# Designing a minibinder against a Leptotrichia metallo-endopeptidase

The target is an ImmA/IrrE family metallo-endopeptidase from Leptotrichia, possibly just one domain of it.

Target sequence: MDKIKILGQTYNIIEKDMKNEEVIFGEIEYLTNTIIINKKMQEEKKKITLLHEVLHAIFSQLRLDEKINESENLISSLAESLYMFLNENKNFISF

The site is mostly helical. Phe59, Leu62, Leu64, Leu78, Leu82 and Phe85 offer hydrophobic surface, joined by Leu7 and Phe92 from loops, while Lys67, Glu80 and Glu88 supply charges. The binder is a 64-residue miniprotein with two helices.

Starting binder: MTRADLRELRRLWNRAFRELARLLDARRARDDGETDRRKDRFLEALEAVARFQDRIREEERRRQ

Predicted complex (target, then binder):
Amino acid sequence: MDKIKILGQTYNIIEKDMKNEEVIFGEIEYLTNTIIINKKMQEEKKKITLLHEVLHAIFSQLRLDEKINESENLISSLAESLYMFLNENKNFISF
Amino acid sequence: MTRADLRELRRLWNRAFRELARLLDARRARDDGETDRRKDRFLEALEAVARFQDRIREEERRRQ
């Protein structure tokens, strides 16, 4: 999956080796609409990390981050929860 | 984690998705007041999901 749409905006997904600086799981570059995922993670962790970055994008596009100070903890909990939800409810998306 | 936990998580996420749909409807209608109220409702639903997830994580930690 190299591209996704989030609330009408298209984001590129790339995987990079991010071993040099510190433990970084993923990030978003908003100037280029690019989600970057650490290549070295297990596939399950990559999926949870992707959901984490998607939630960041949703919060930014809806300007929800203006209503809370520390959204990172919330988003981390939500990403793990959403991953579990989607695994248990695989037919949810298909309408 | 238990099957009951998964069912509760499903209920909480379904509520959050309904509030998201209402927020997006208000946004499309360009109703700024309703949009702001729906942001609060959506965040409340998301916080309920997060509190439940945090409780599950804490229960897992206690078993170790």
């Amino acid at each position: 999956m190299d591209k996704i749409k989030i609330l009408g905006q298209t984001y590129n997904i790339i995987e990079k080796d991010m071993k040099n600086e510190e433990v970084i799981f993923g990030e978003i570059e908003y100037l280029t609409n690019t989600i970057i995922i650490n290549k070295k993670m297990q596939e399950e962790k990559k999926k949870i990390t992707l959901l984490h970055e998607v939630l960041h994008a949703i919060f930014s596009q809806l300007r929800l981050d203006e209503k809370i100070n520390e959204s990172e903890n919330l988003i981390s909990s939500l990403a793990e929860s959403l991953y579990m939800f989607l695994n248990e409810n695989k037919n949810f998306i298909s309408f | 984690m238990t099957r009951a936990d998964l069912r509760e998580l499903r209920r909480l996420w379904n509520r959050a998705f309904r509030e998201l749909a209402r927020l997006l409807d208000a946004r499309r209608a360009r109703d700024d007041g309703e949009t702001d109220r729906r942001k609060d409702r959506f965040l409340e639903a998301l916080e309920a999901v997060a509190r439940f997830q945090d409780r599950i994580r804490e229960e897992e930690r206690r078993r170790q």

All structures and binding changes here are computed predictions, unconfirmed by measurement. Each trial makes replacements in the binder and is compared with the best design so far, called the parent.

## L24V

Leu24, in the binder's first helix, rests against the target's Leu7. Can the shorter valine do the same job?

The variant is a much poorer predicted binder, with no reliable placement on the target. Valine may fall short of Leu7, and its branch near the backbone suits a helix less well.

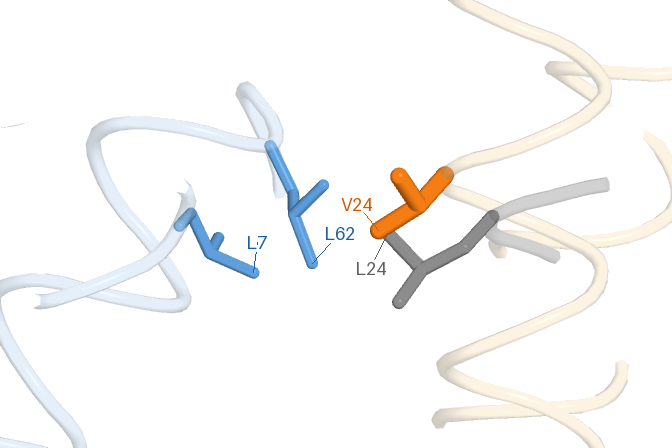
L24V beside target Leu7 and Leu62, with the old side chain gray, the new one orange and target residues blue. Only one of the repeated predictions is pictured each time, with dashes for its possible hydrogen bonds; the text follows the consensus of the predictions, so the two can differ.

## L46I

In the second helix, binder Leu46 touches target Phe59 and Leu78. Does its isomer, isoleucine, serve equally well?

The replacement is predicted to impair binding, and the complex becomes uncertain. Size and hydrophobicity are unchanged, so the position of the branch probably matters.

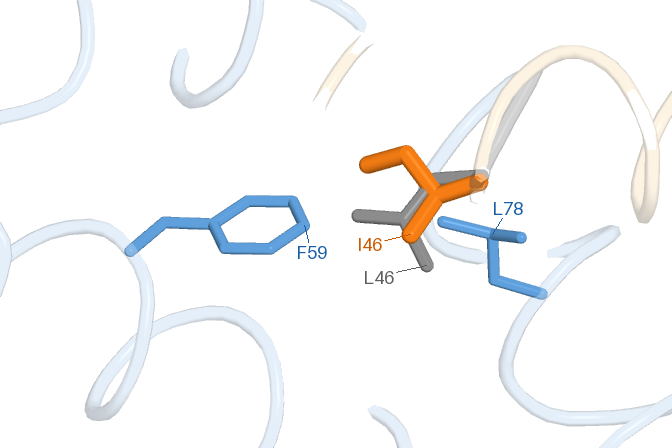
L46I with target Phe59 and Leu78.

## D40Y

Binder Asp40 forms a salt bridge with target Lys67. What happens when an aromatic ring takes its place?

Predicted binding suffers badly, and no dependable arrangement emerges. Tyrosine removes the negative charge facing the lysine and adds bulk, and either could be responsible.

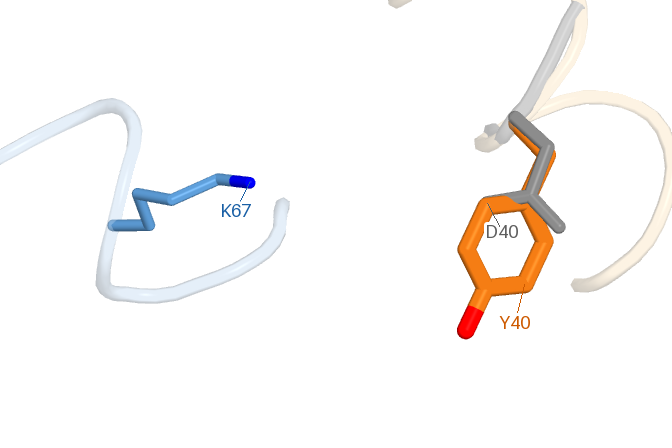
D40Y with target Lys67.

## R27Y/D54V

Binder Arg27 lies against target Leu62, and Asp54 hydrogen-bonds to target Ser77. How do more hydrophobic side chains fare at both positions?

They make a far poorer predicted binder whose position is unresolved. Valine cannot keep the hydrogen bond, but the blame could lie with either replacement.

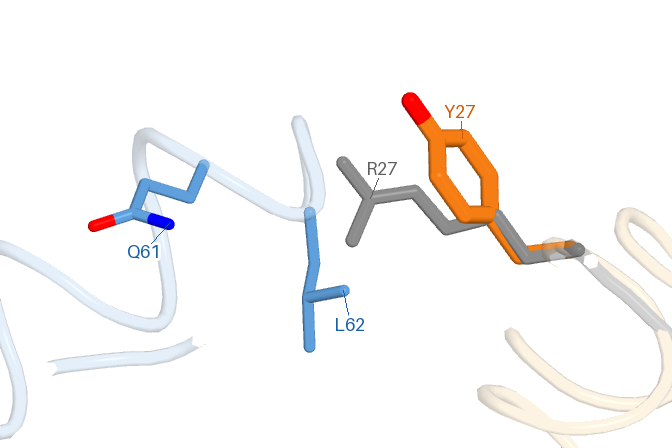
R27Y, laid onto the parent's pose, with target Gln61 and Leu62.

## L6R/Q53Y

Binder Leu6 touches target Glu88, and Gln53 touches target Ser81. What do an arginine and a tyrosine bring?

Together they are predicted to improve binding, and this design becomes the parent. Arg6 keeps the contact with Glu88 and adds a salt bridge. Tyr53 spreads across target Ser77, Glu80, Ser81 and Met84 and hydrogen-bonds to Glu80. Other contacts shift, including the loss of binder Asp36's salt bridge to target Lys67. Charge pairing and broader coverage are both plausible benefits, and this trial cannot separate them.

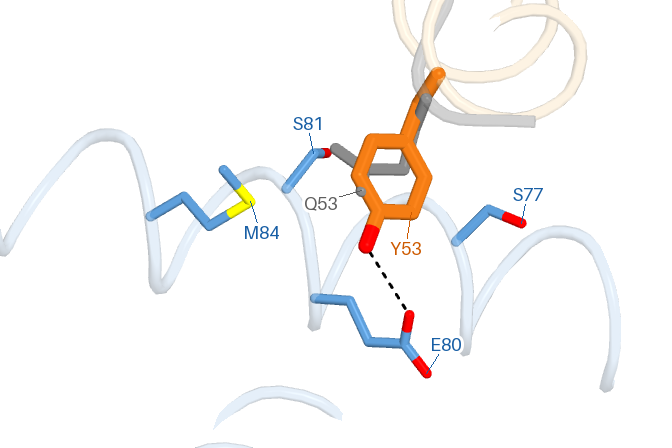
Q53Y with target Ser77, Glu80, Ser81 and Met84.

## F17M

Binder Phe17 nestles against target Leu82, Phe85 and Phe92. Can flexible methionine stand in for the ring?

The result is a much poorer predicted binder that cannot be placed with confidence. This aromatic patch probably prefers a flat, rigid partner.

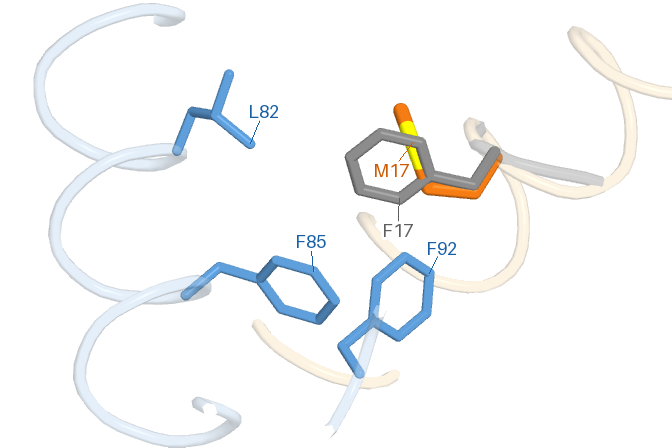
F17M with target Leu82, Phe85 and Phe92.

## L43Y

In this parent, binder Leu43 touches target Ile68. Is tyrosine a good match here?

It is predicted to impair binding. Tyr43 still meets Ile68 but finds no new partner, while binder Phe17 loses touch with target Leu82. The larger ring may nudge the binder out of position, though the contacts leave the cause unclear.

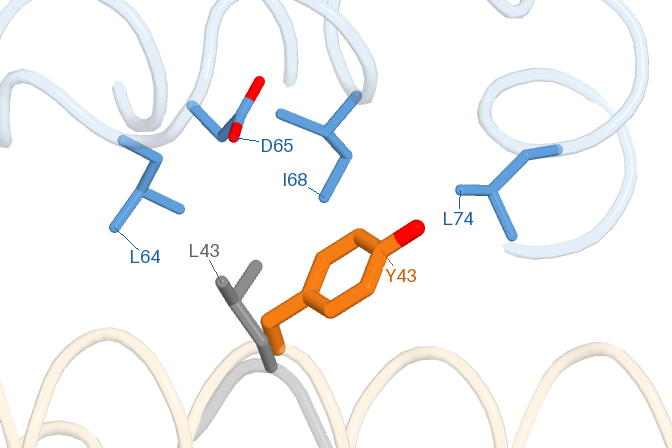
L43Y with target Leu64, Asp65, Ile68 and Leu74.

## L23D/R27Q

Binder Leu23 and Arg27 both lean on target Leu62. What follows from making them aspartate and glutamine?

Predicted binding falls sharply, leaving no trustworthy complex. A carboxylate beside a leucine is a likely liability, although the shorter side chain at 27 may contribute too.

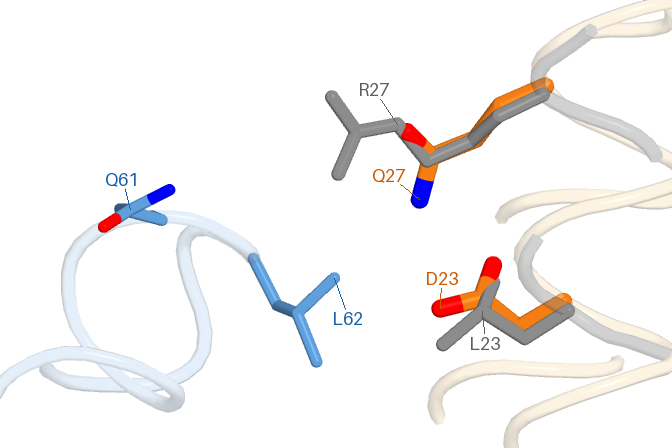
L23D/R27Q with target Gln61 and Leu62.

## R6I

Binder Arg6 touches target Glu88 and pairs with its charge. How does isoleucine compare?

It gives a far poorer predicted binder with no settled placement. Isoleucine, like the original leucine, cannot form the salt bridge, which suggests that the charge is useful. Its poorer fit to a helix may add to the cost.

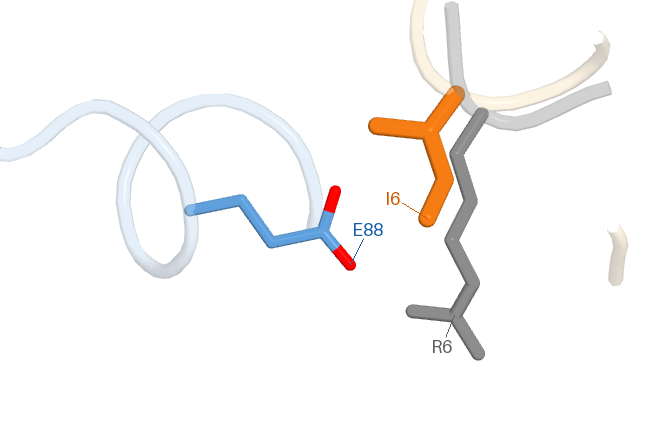
R6I with target Glu88.

## F17I/Y53W

Binder Phe17 meets the patch around target Phe85, while Tyr53 covers the stretch from Ser77 to Met84 and hydrogen-bonds to Glu80. What if the first shrinks and the second grows?

The pair is predicted to impair binding severely, and the binder's position is uncertain. Isoleucine lacks the ring at 17, as methionine does, and tryptophan lacks the hydroxyl at 53. Either loss could explain the result.

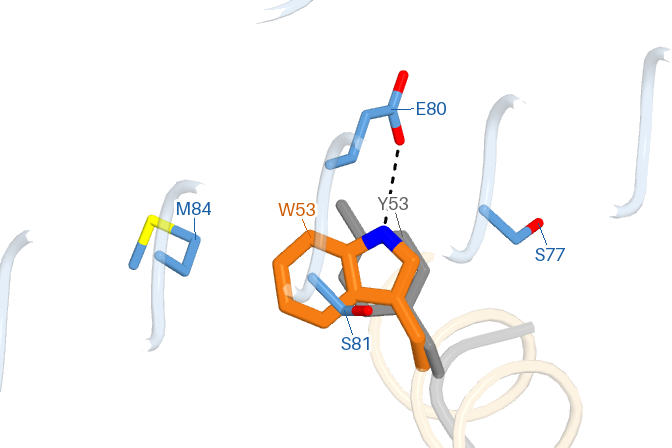
Y53W with target Ser77, Glu80, Ser81 and Met84.

## Y53P

Binder Tyr53 makes its broad contact, including the hydrogen bond to target Glu80, from within the second helix. What does proline do there?

This is a much poorer predicted binder, without a credible fit to the target. Proline gives up the ring and hydroxyl and has no backbone NH, so it probably disturbs the helix as well.

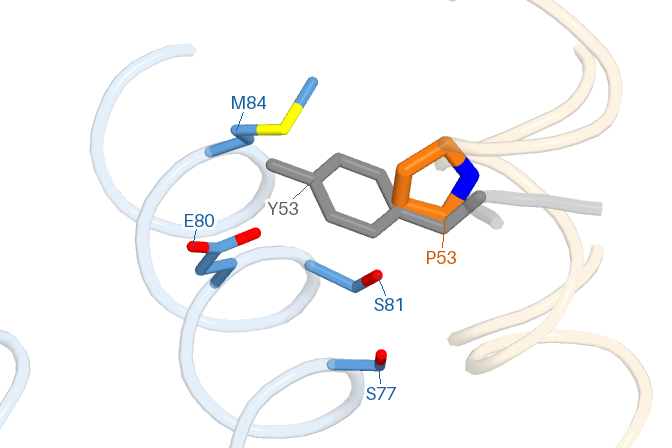
Y53P with target Ser77, Glu80, Ser81 and Met84.

## R57N

Binder Arg57 forms a salt bridge with target Glu80. Is a neutral polar side chain enough?

Asparagine makes a poorer predicted binder. It holds no lasting contact with the target, presumably because it lacks both the reach and the charge.

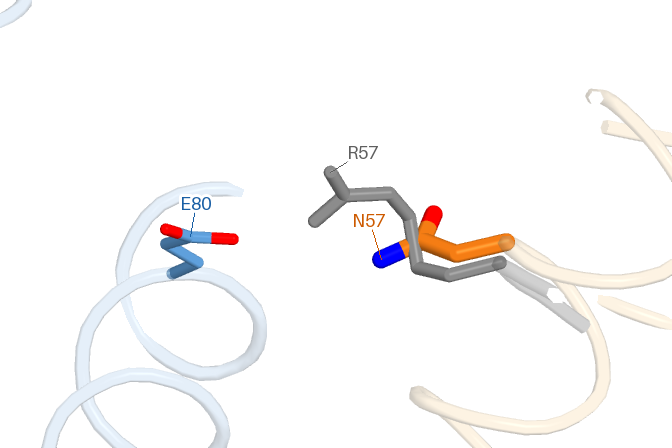
R57N with target Glu80.

## K39R

Binder Lys39 touches target Leu64 and hydrogen-bonds to the backbone of target Arg63. Does it matter which positive side chain sits here?

Arginine is predicted to improve binding greatly, and this design becomes the parent. Arg39 hydrogen-bonds to the backbone of target Leu62 and lies along Arg63 and Leu64, despite the like charge of Arg63. Binder Asp36 and Asp40 both regain salt bridges to target Lys67, and binder Leu43 reaches target Phe59, although some other packing is lost. The broad, flat guanidinium group may seat this end of the helix better.

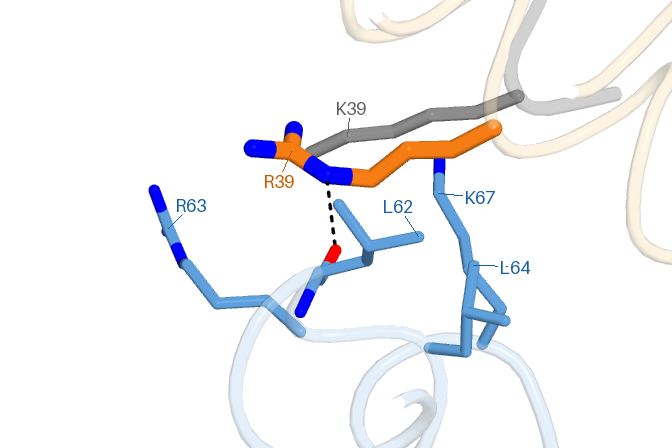
K39R with target Leu62, Arg63, Leu64 and Lys67.

## L24F/L46I

Binder Leu24 touches target Leu7, and Leu46 touches target Phe59 and Leu78. How do phenylalanine and isoleucine fare together?

Predicted binding is greatly impaired. Phe24 keeps Leu7 and adds target Leu62, and Ile46 retains both partners, yet binder Phe42 loses Leu62 and Leu43 loses Phe59. The neighbouring packing may be disturbed. L46I is unfavorable alone in the starting design, so the ring at 24 need not be at fault.

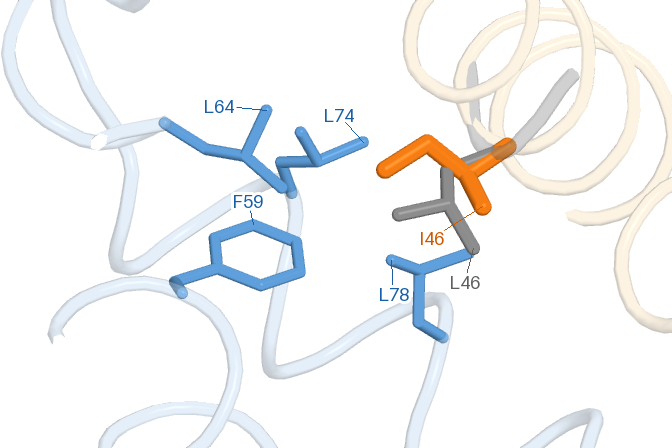
L46I with target Phe59, Leu64, Leu74 and Leu78.

## R39H

Binder Arg39 runs along target Arg63 and Leu64 and bonds to the Leu62 backbone. What changes with histidine, which is shorter and mostly neutral?

The variant is a far poorer predicted binder. His39 keeps the hydrogen bond and the Leu64 contact but leaves Arg63, and the Asp36 salt bridge and the contact between binder Leu43 and target Phe59 disappear. Since lysine also bonds to the backbone, arginine's advantage probably lies in its shape and reach.

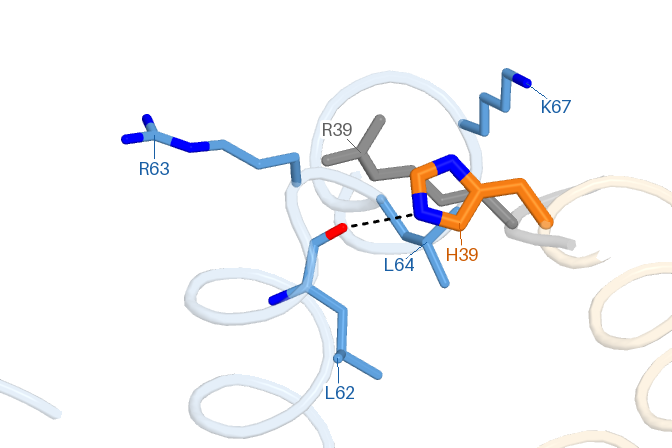
R39H with target Leu62, Arg63, Leu64 and Lys67.

## F17N/D40I

Binder Phe17 rests on target Phe85 and Phe92, and Asp40 pairs with target Lys67. What happens when the first turns polar and the second hydrophobic?

The combination is predicted to impair binding heavily. Asn17 has no stable partner on the target, and Ile40 only grazes Lys67. Both losses agree with earlier trials at these positions, though their shares are unknown.

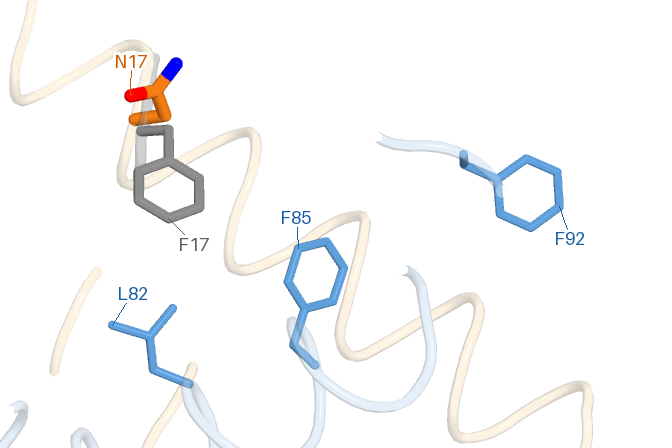
F17N with target Leu82, Phe85 and Phe92.

## The final design and what the target favors

The best design overall carries L6R/K39R/Q53Y. It is a much better predicted binder than the start, and its interface is modelled with confidence.

Final binder: MTRADRRELRRLWNRAFRELARLLDARRARDDGETDRRRDRFLEALEAVARFYDRIREEERRRQ

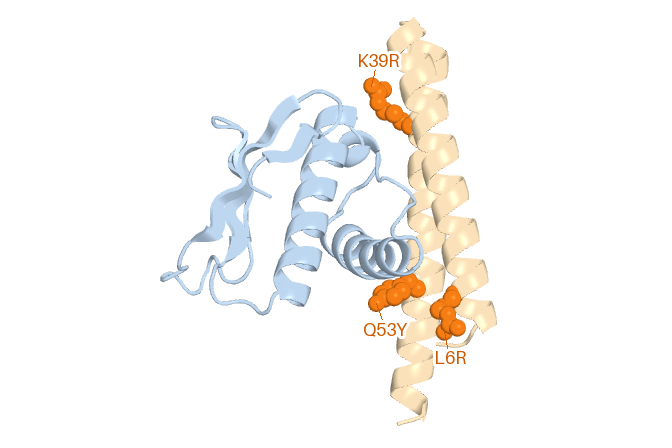
The final complex, with the target pale blue, the binder pale orange and side chains that differ from the start as orange spheres.

The predictions favor a hydrophobic centre with closely matched shapes: binder Phe17 against target Phe85 and Phe92, Leu46 against Phe59 and Leu78, Leu43 by Ile68, and Leu24 by Leu7. Binder Trp13, never replaced, also spans target Leu78, Ser81, Leu82 and Phe85.

Around that centre they favor arginine at binder position 39 along target Leu62 to Leu64, aspartate at 40 facing Lys67, and arginine at 6 facing Glu88. Tyrosine at 53 appears well suited to Glu80 and its neighbours, though its gain is seen only together with Arg6. Arginine is preferred to asparagine at 57, even though its salt bridge is absent from the final model.

The predictions argue against removing the ring at 17, giving up these charges, putting proline at 53, or exchanging the leucines at 24 and 46 for side chains that branch close to the backbone.